Editing a nanobody against a calponin-homology domain

The target was a calponin-homology (CH) domain-containing protein from a bony vertebrate, and the sequence used may cover only one domain of it.

Target sequence: MRLTDKTISTSLPVVDLIDAIQPGSINYDLVKTGSLSDEDKHENAKYAVSMARRIGARVYALPDDLVEVKPKMVMTVFACLMGRGMKV

Starting nanobody: DVQLVESGGGSVQAGGSLRLSCAASGRTFGILASAWFRQAPGKEREFVVAIDRSTDAPSYADSVKGRFTISVDNAKDTVYLQMNSLKPEDTAVYYCAALGRGSETGRVYPYWGLGTQVTVSS

The site was largely hydrophobic. One helical stretch of the target supplied Pro13, Leu17, Ala20 and the acidic Asp16, and another supplied Met75, Phe78, Ala79 and Met82. Loops added Met1, Arg2, Leu3 and Met86. The nanobody met this surface with its framework and its three variable loops, CDR1, CDR2 and CDR3.

Numbering runs sequentially along each chain and follows no antibody scheme. A script chose the edits, all in the binder, and built each mutant on the running best. Every structure and binding effect described here was computed, and none was measured.

1. Serine 54 to arginine in CDR2, with tyrosine 109 to methionine in CDR3, was predicted to be neutral. Position 54 traded contact with target Arg2 for a salt bridge to Asp5, while methionine rested against target Ala20 as tyrosine had. The new charge pair brought no net gain, and the starting design remained the running best.

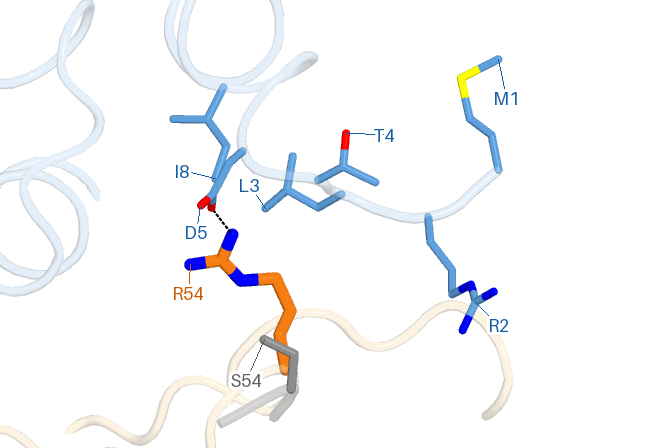
Serine 54 to arginine near target Arg2 and Asp5, with the old side chain gray, the new one orange and target residues blue. Only one of the repeated predictions is pictured each time, with dashes for its possible hydrogen bonds; a bond that most other predictions lack is treated as absent in the text.

2. Arginine 107 to valine and tyrosine 109 to tryptophan, both in CDR3, scored far below the running best. Binder Arg107 had formed a salt bridge with target Asp16 and a hydrogen bond with target Tyr28, and a valine side chain can make neither. The mutant could not be placed reliably, so its contacts and each edit's share of the loss were unknown.

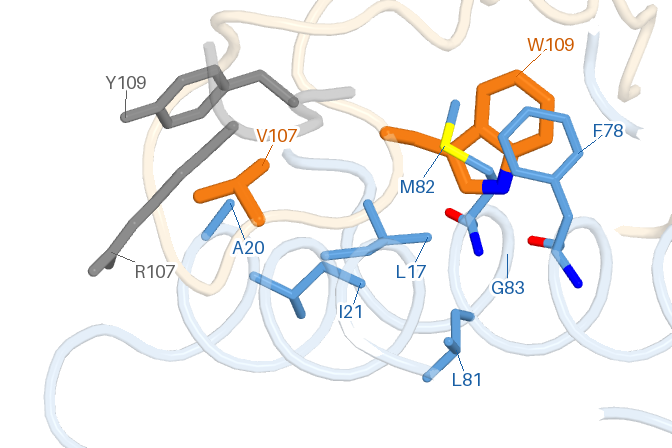
Arginine 107 to valine and tyrosine 109 to tryptophan, laid onto the earlier design's pose, with target Leu17, Ala20, Ile21 and Phe78.

3. Arginine 107 to leucine, on its own, was strongly disfavored by the calculation. Again no dependable arrangement of the complex emerged. Leucine offers hydrocarbon surface but no charge or hydrogen-bond donors, which suggested that arginine's polar tip was what mattered beside target Asp16.

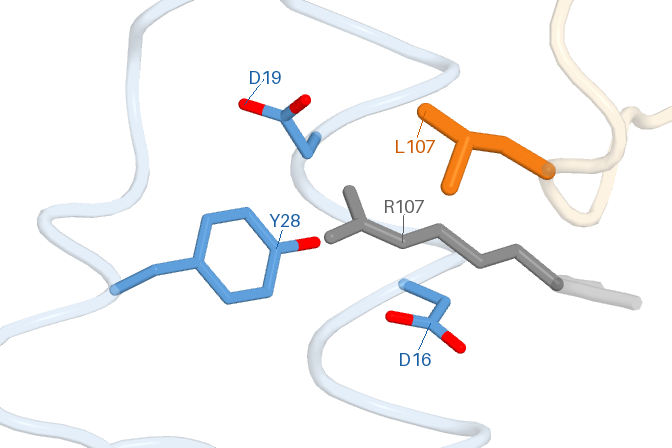
Arginine 107 to leucine, with target Asp16, Asp19 and Tyr28.

4. Arginine 101 to valine and valine 108 to isoleucine, both in CDR3, scored far above the starting design and became the running best. Position 101 largely withdrew from target Met1, while position 108 shifted from target Pro13 to Met1 and Phe78. Binder Trp112 also took over from Arg45 in hydrogen bonding to the backbone of target Met82. Isoleucine's extra carbon may have filled hydrophobic space, but neither edit was tested alone.

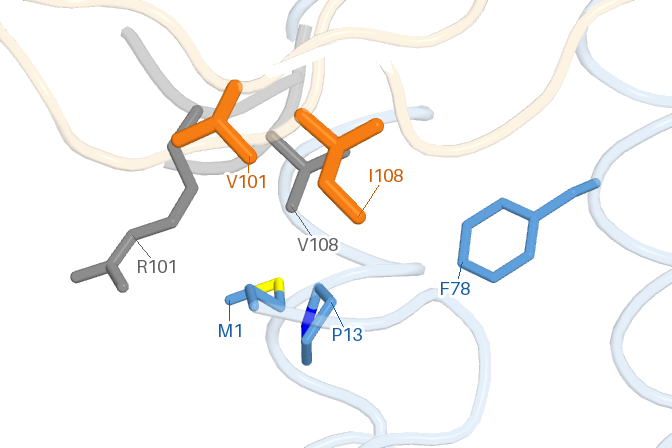
Valine 108 to isoleucine and arginine 101 to valine, with target Met1, Pro13 and Phe78.

5. Leucine 32 to phenylalanine in CDR1, with isoleucine 108 to leucine, underperformed in silico. Binder Leu32 had lain along target Met1, Arg2 and Leu3, whereas the ring kept only Leu3. Position 108 held on to target Phe78 but exchanged Met1 for Pro13, and binder Trp112 lost its hydrogen bond. Both edits preserved hydrophobicity, so shape was the likelier problem.

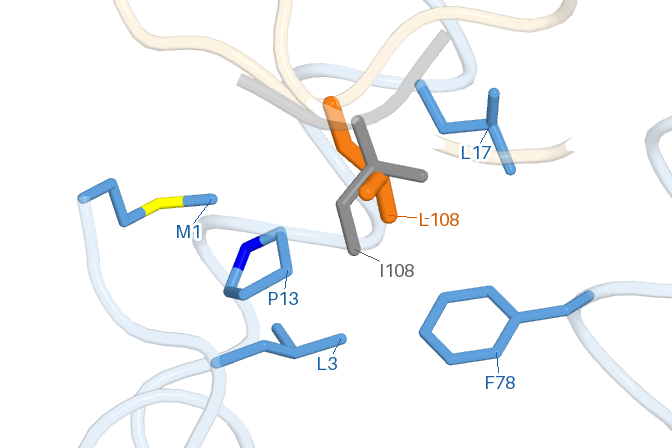
Isoleucine 108 to leucine, with target Met1, Pro13 and Phe78.

6. Serine 54 to leucine, with leucine 99 to isoleucine in CDR3, was predicted to be strongly deleterious. Position 54 still met target Arg2, and position 99 still met target Leu17, Phe78 and Met82. Elsewhere, gains were mixed with losses, including the hydrogen bond from binder Trp112. The contacts did not account for so large a drop.

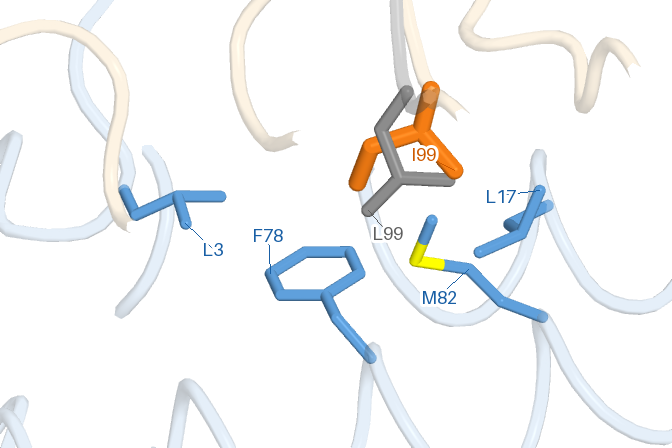
Leucine 99 to isoleucine, with target Leu17, Phe78 and Met82.

7. Alanine 97 to leucine and arginine 107 to tyrosine, both in CDR3, made the nanobody much less likely to bind, by the model. Binder Ala97 had only grazed target Met82 and Met86, while Arg107 had paired with target Asp16. No trustworthy structure resulted. Losing that charge pair fitted the earlier mutants, although crowding at position 97 could also have contributed.

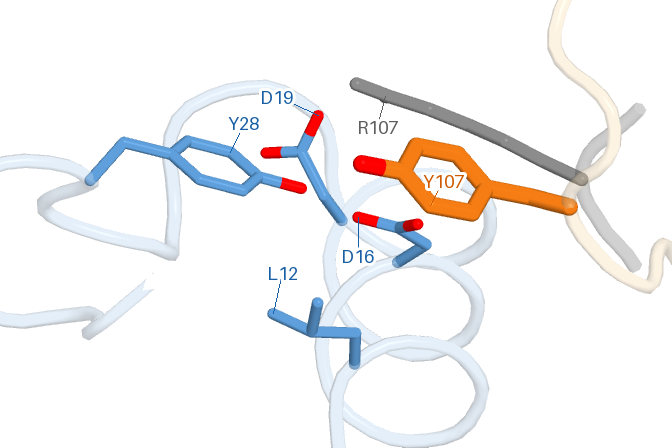
Arginine 107 to tyrosine, laid onto the earlier design's pose, with target Asp16, Asp19 and Tyr28.

8. Serine 54 to lysine with tyrosine 109 to glutamate scored far below the running best. Lysine stayed against target Arg2, while glutamate gave up tyrosine's contact with target Ala20 and only brushed Leu17. Binder Trp112 lost its hydrogen bond to target Met82. Each edit introduced a charge, and this mutant could not separate their effects.

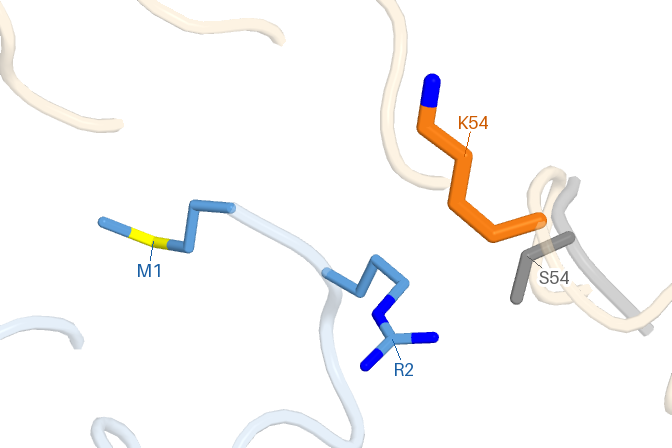
Serine 54 to lysine, with target Met1 and Arg2.

9. Serine 54 to lysine alone was also strongly disfavored, so this edit was sufficient for a large loss. Contact with target Arg2 persisted, but binder Leu32 lost that same residue and binder Asp52 lost target Leu3. Lysine may have unsettled the fit around the target's N-terminus. Charge repulsion was an incomplete explanation, since arginine had been tolerated here in the first mutant, where it reached target Asp5.

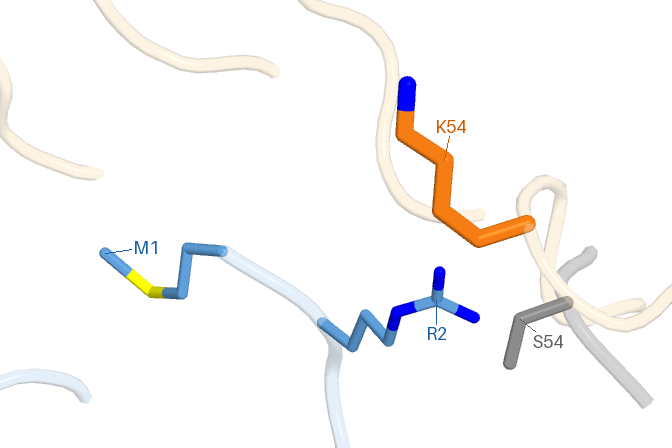
Serine 54 to lysine, shown beside target Met1 and Arg2.

10. Alanine 50 to tyrosine and isoleucine 51 to valine, both in CDR2, scored below the running best. Tyrosine kept alanine's contact with target Met75 and added Leu3 and Met82, while position 51 lost its faint contact with Met75. Binder Leu32, Phe37 and Asp52 lost touch with target Arg2, Met86 and Leu3, respectively. The large ring may have gained its contacts at its neighbors' expense.

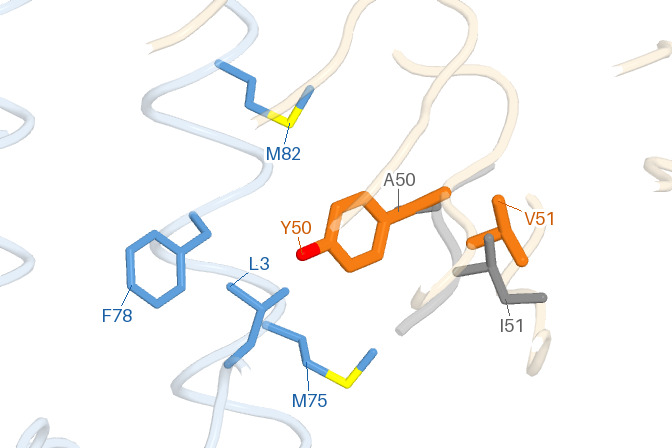
Alanine 50 to tyrosine and isoleucine 51 to valine, with target Leu3, Met75 and Met82.

11. Alanine 33 to valine in CDR1, with tyrosine 109 to glutamate, scored about level with the running best and was not kept. Alanine had only skimmed target Leu3 and Met75, whereas valine settled against both and against Met82. Glutamate made no lasting contact in place of tyrosine's with target Ala20. Both edits may have mattered little, or a gain may have offset a loss.

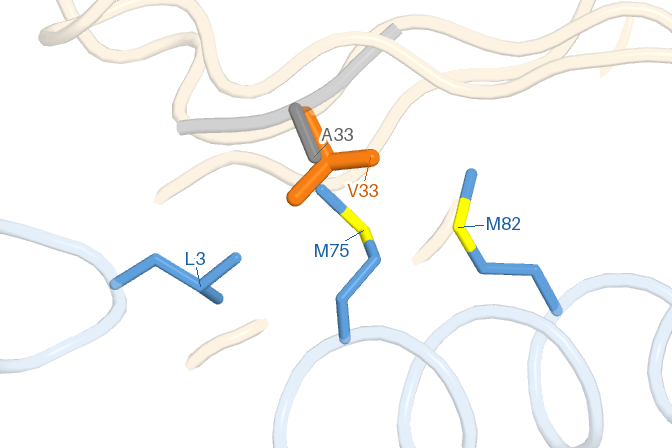
Alanine 33 to valine, with target Leu3, Met75 and Met82.

12. Alanine 35 to phenylalanine in CDR1 was predicted to be beneficial and was carried forward. Alanine had reached only target Met82, but the ring also covered Met75 and Ala79, on successive turns of the same helix. Binder Ile108 gained contacts with target Pro13, Asp16 and Leu17 as well. This lone edit probably helped by filling space over a hydrophobic helix face.

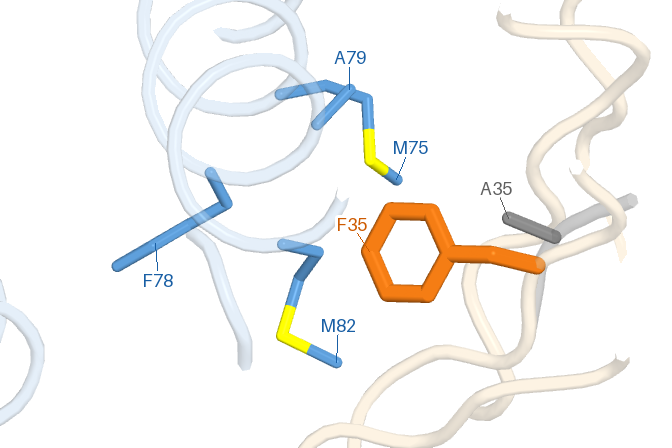
Alanine 35 to phenylalanine, with target Met75, Phe78, Ala79 and Met82.

13. Leucine 32 to phenylalanine, now alone, was disfavored by the calculation. The side chain left target Met1 and Leu3 for Phe78, and the salt bridge from binder Glu44 to target Arg58 disappeared. Both mutants with this ring had less contact between position 32 and the target's N-terminus, suggesting that flexible leucine followed that segment better.

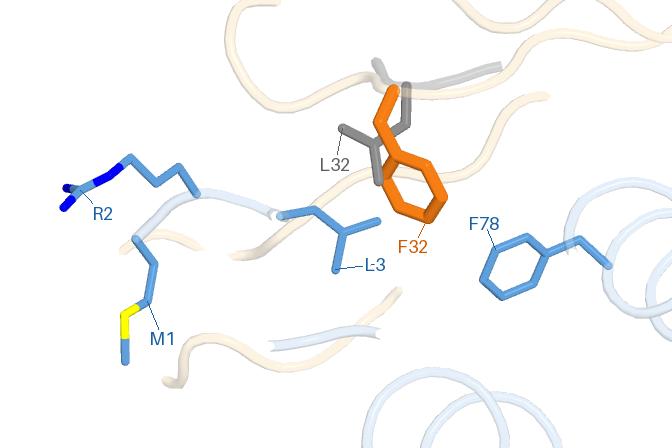
Leucine 32 to phenylalanine, with target Met1, Leu3 and Phe78.

14. Serine 103 to proline and tyrosine 109 to serine, both in CDR3, outperformed the running best in silico and replaced it. Position 103 had no stable target contact before or after, and position 109 lost its contact with target Ala20, so the contacts did not explain the gain. Proline might have stiffened the loop in a useful shape, but neither edit was isolated.

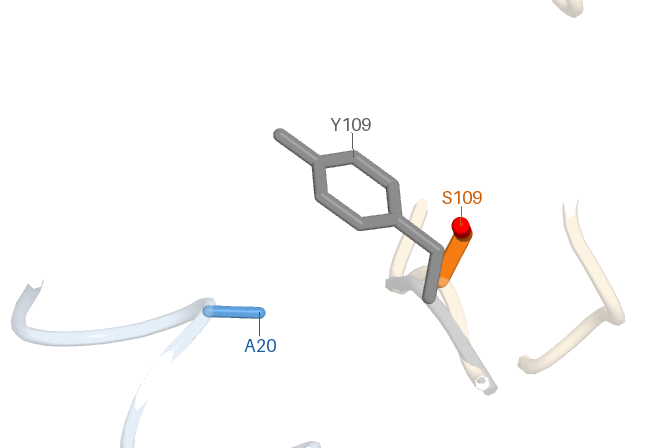
Tyrosine 109 to serine, with target Ala20.

15. Serine 54 to lysine with leucine 99 to tyrosine was less likely to bind, by the model. Position 54 left target Arg2 for a glancing contact with Leu3, and position 99 kept target Phe78 but traded Leu17 for Met82. Lysine had already been costly alone, so the loss could not be assigned to tyrosine.

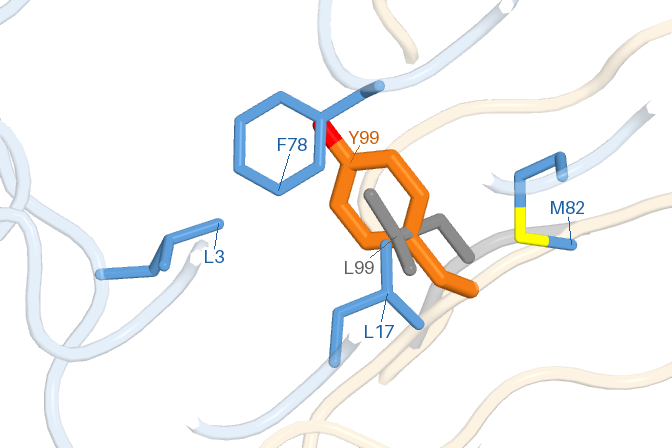
Leucine 99 to tyrosine, with target Leu17, Phe78 and Met82.

16. Phenylalanine 35 to alanine with arginine 107 to lysine scored far below the running best. The ring had covered target Met75, Phe78, Ala79 and Met82, whereas alanine scarcely reached Met82. Lysine preserved the salt bridge to target Asp16. Removing the ring was the more evident cause, although a cost from lysine could not be excluded.

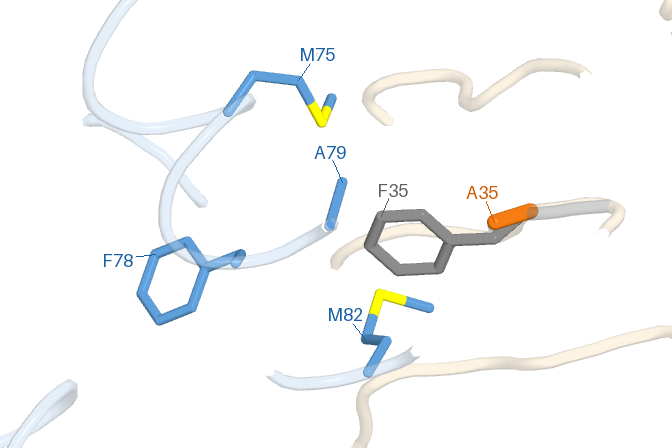
Phenylalanine 35 to alanine, with target Met75, Phe78, Ala79 and Met82.

17. Aspartate 52 to isoleucine in CDR2, with isoleucine 108 to asparagine, was predicted to be deleterious. Position 52 moved from target Leu3 to Val74, Met75 and Phe78, while binder Ala33 and Phe35 lost Met75. Asparagine formed hydrogen bonds with target Asp16 but gave up Leu17 and Phe78. Polar groups must shed water to pair, so the new bonds may not have repaid the lost hydrophobic contact.

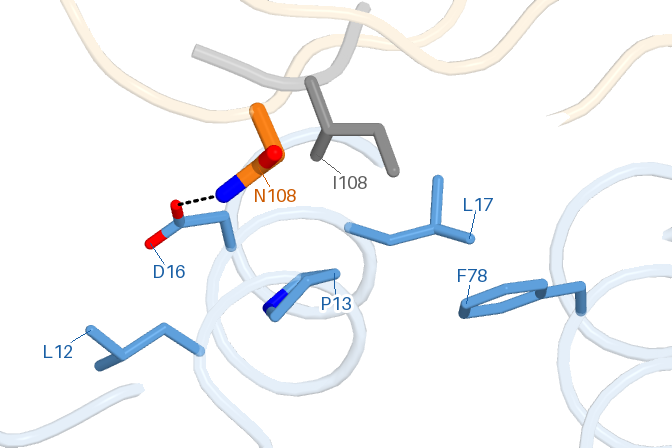
Isoleucine 108 to asparagine, with target Pro13, Asp16, Leu17 and Phe78.

The best design overall was mutant 14, which scored far above the start and had a confidently predicted interface. It carried alanine 35 to phenylalanine, arginine 101 to valine, serine 103 to proline, valine 108 to isoleucine and tyrosine 109 to serine.

Final nanobody: DVQLVESGGGSVQAGGSLRLSCAASGRTFGILASFWFRQAPGKEREFVVAIDRSTDAPSYADSVKGRFTISVDNAKDTVYLQMNSLKPEDTAVYYCAALGVGPETGRISPYWGLGTQVTVSS

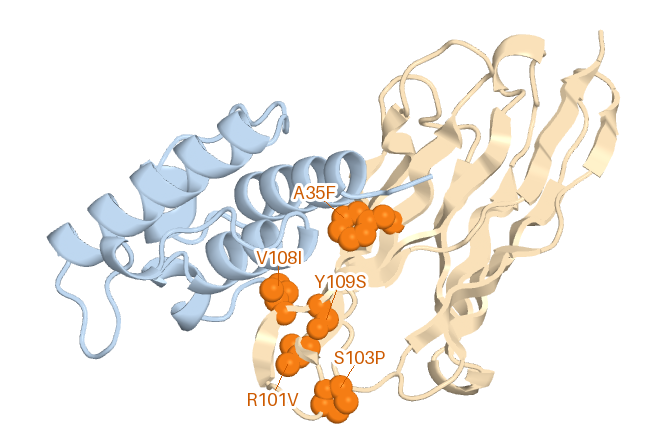
The whole final complex, with the target pale blue, the binder pale orange and side chains that differ from the start as orange spheres.

The predictions favored a binder with closely fitted hydrophobic side chains over both target helices. That meant an aromatic ring at binder position 35, across target Met75, Phe78, Ala79 and Met82, and aliphatic Leu99 and Ile108 against target Leu17 and Phe78. They also favored arginine at binder position 107 for the salt bridge to target Asp16, and leucine at 32 and a small serine at 54 along the target's N-terminus. Binder Val101, Pro103 and Ser109, like Ile108, arrived in paired edits, so their individual value remained uncertain.

The binder's framework completed the modelled interface, although no edit tested it. Its Phe37, Phe47, Tyr95 and Trp112 covered the target's C-terminal region, its Arg45 formed hydrogen bonds to the backbone there, and its Glu44 paired with target Arg58.

The predictions argued against uncharged residues at binder position 107, lysine at 54 and phenylalanine at 32. With less certainty, because the edits came in pairs, they also disfavored tyrosine at 50 and the replacements tried for Leu99 and Ile108. Added bulk was favored where it extended the existing hydrophobic fit, and tended to be disfavored where neighboring contacts gave way.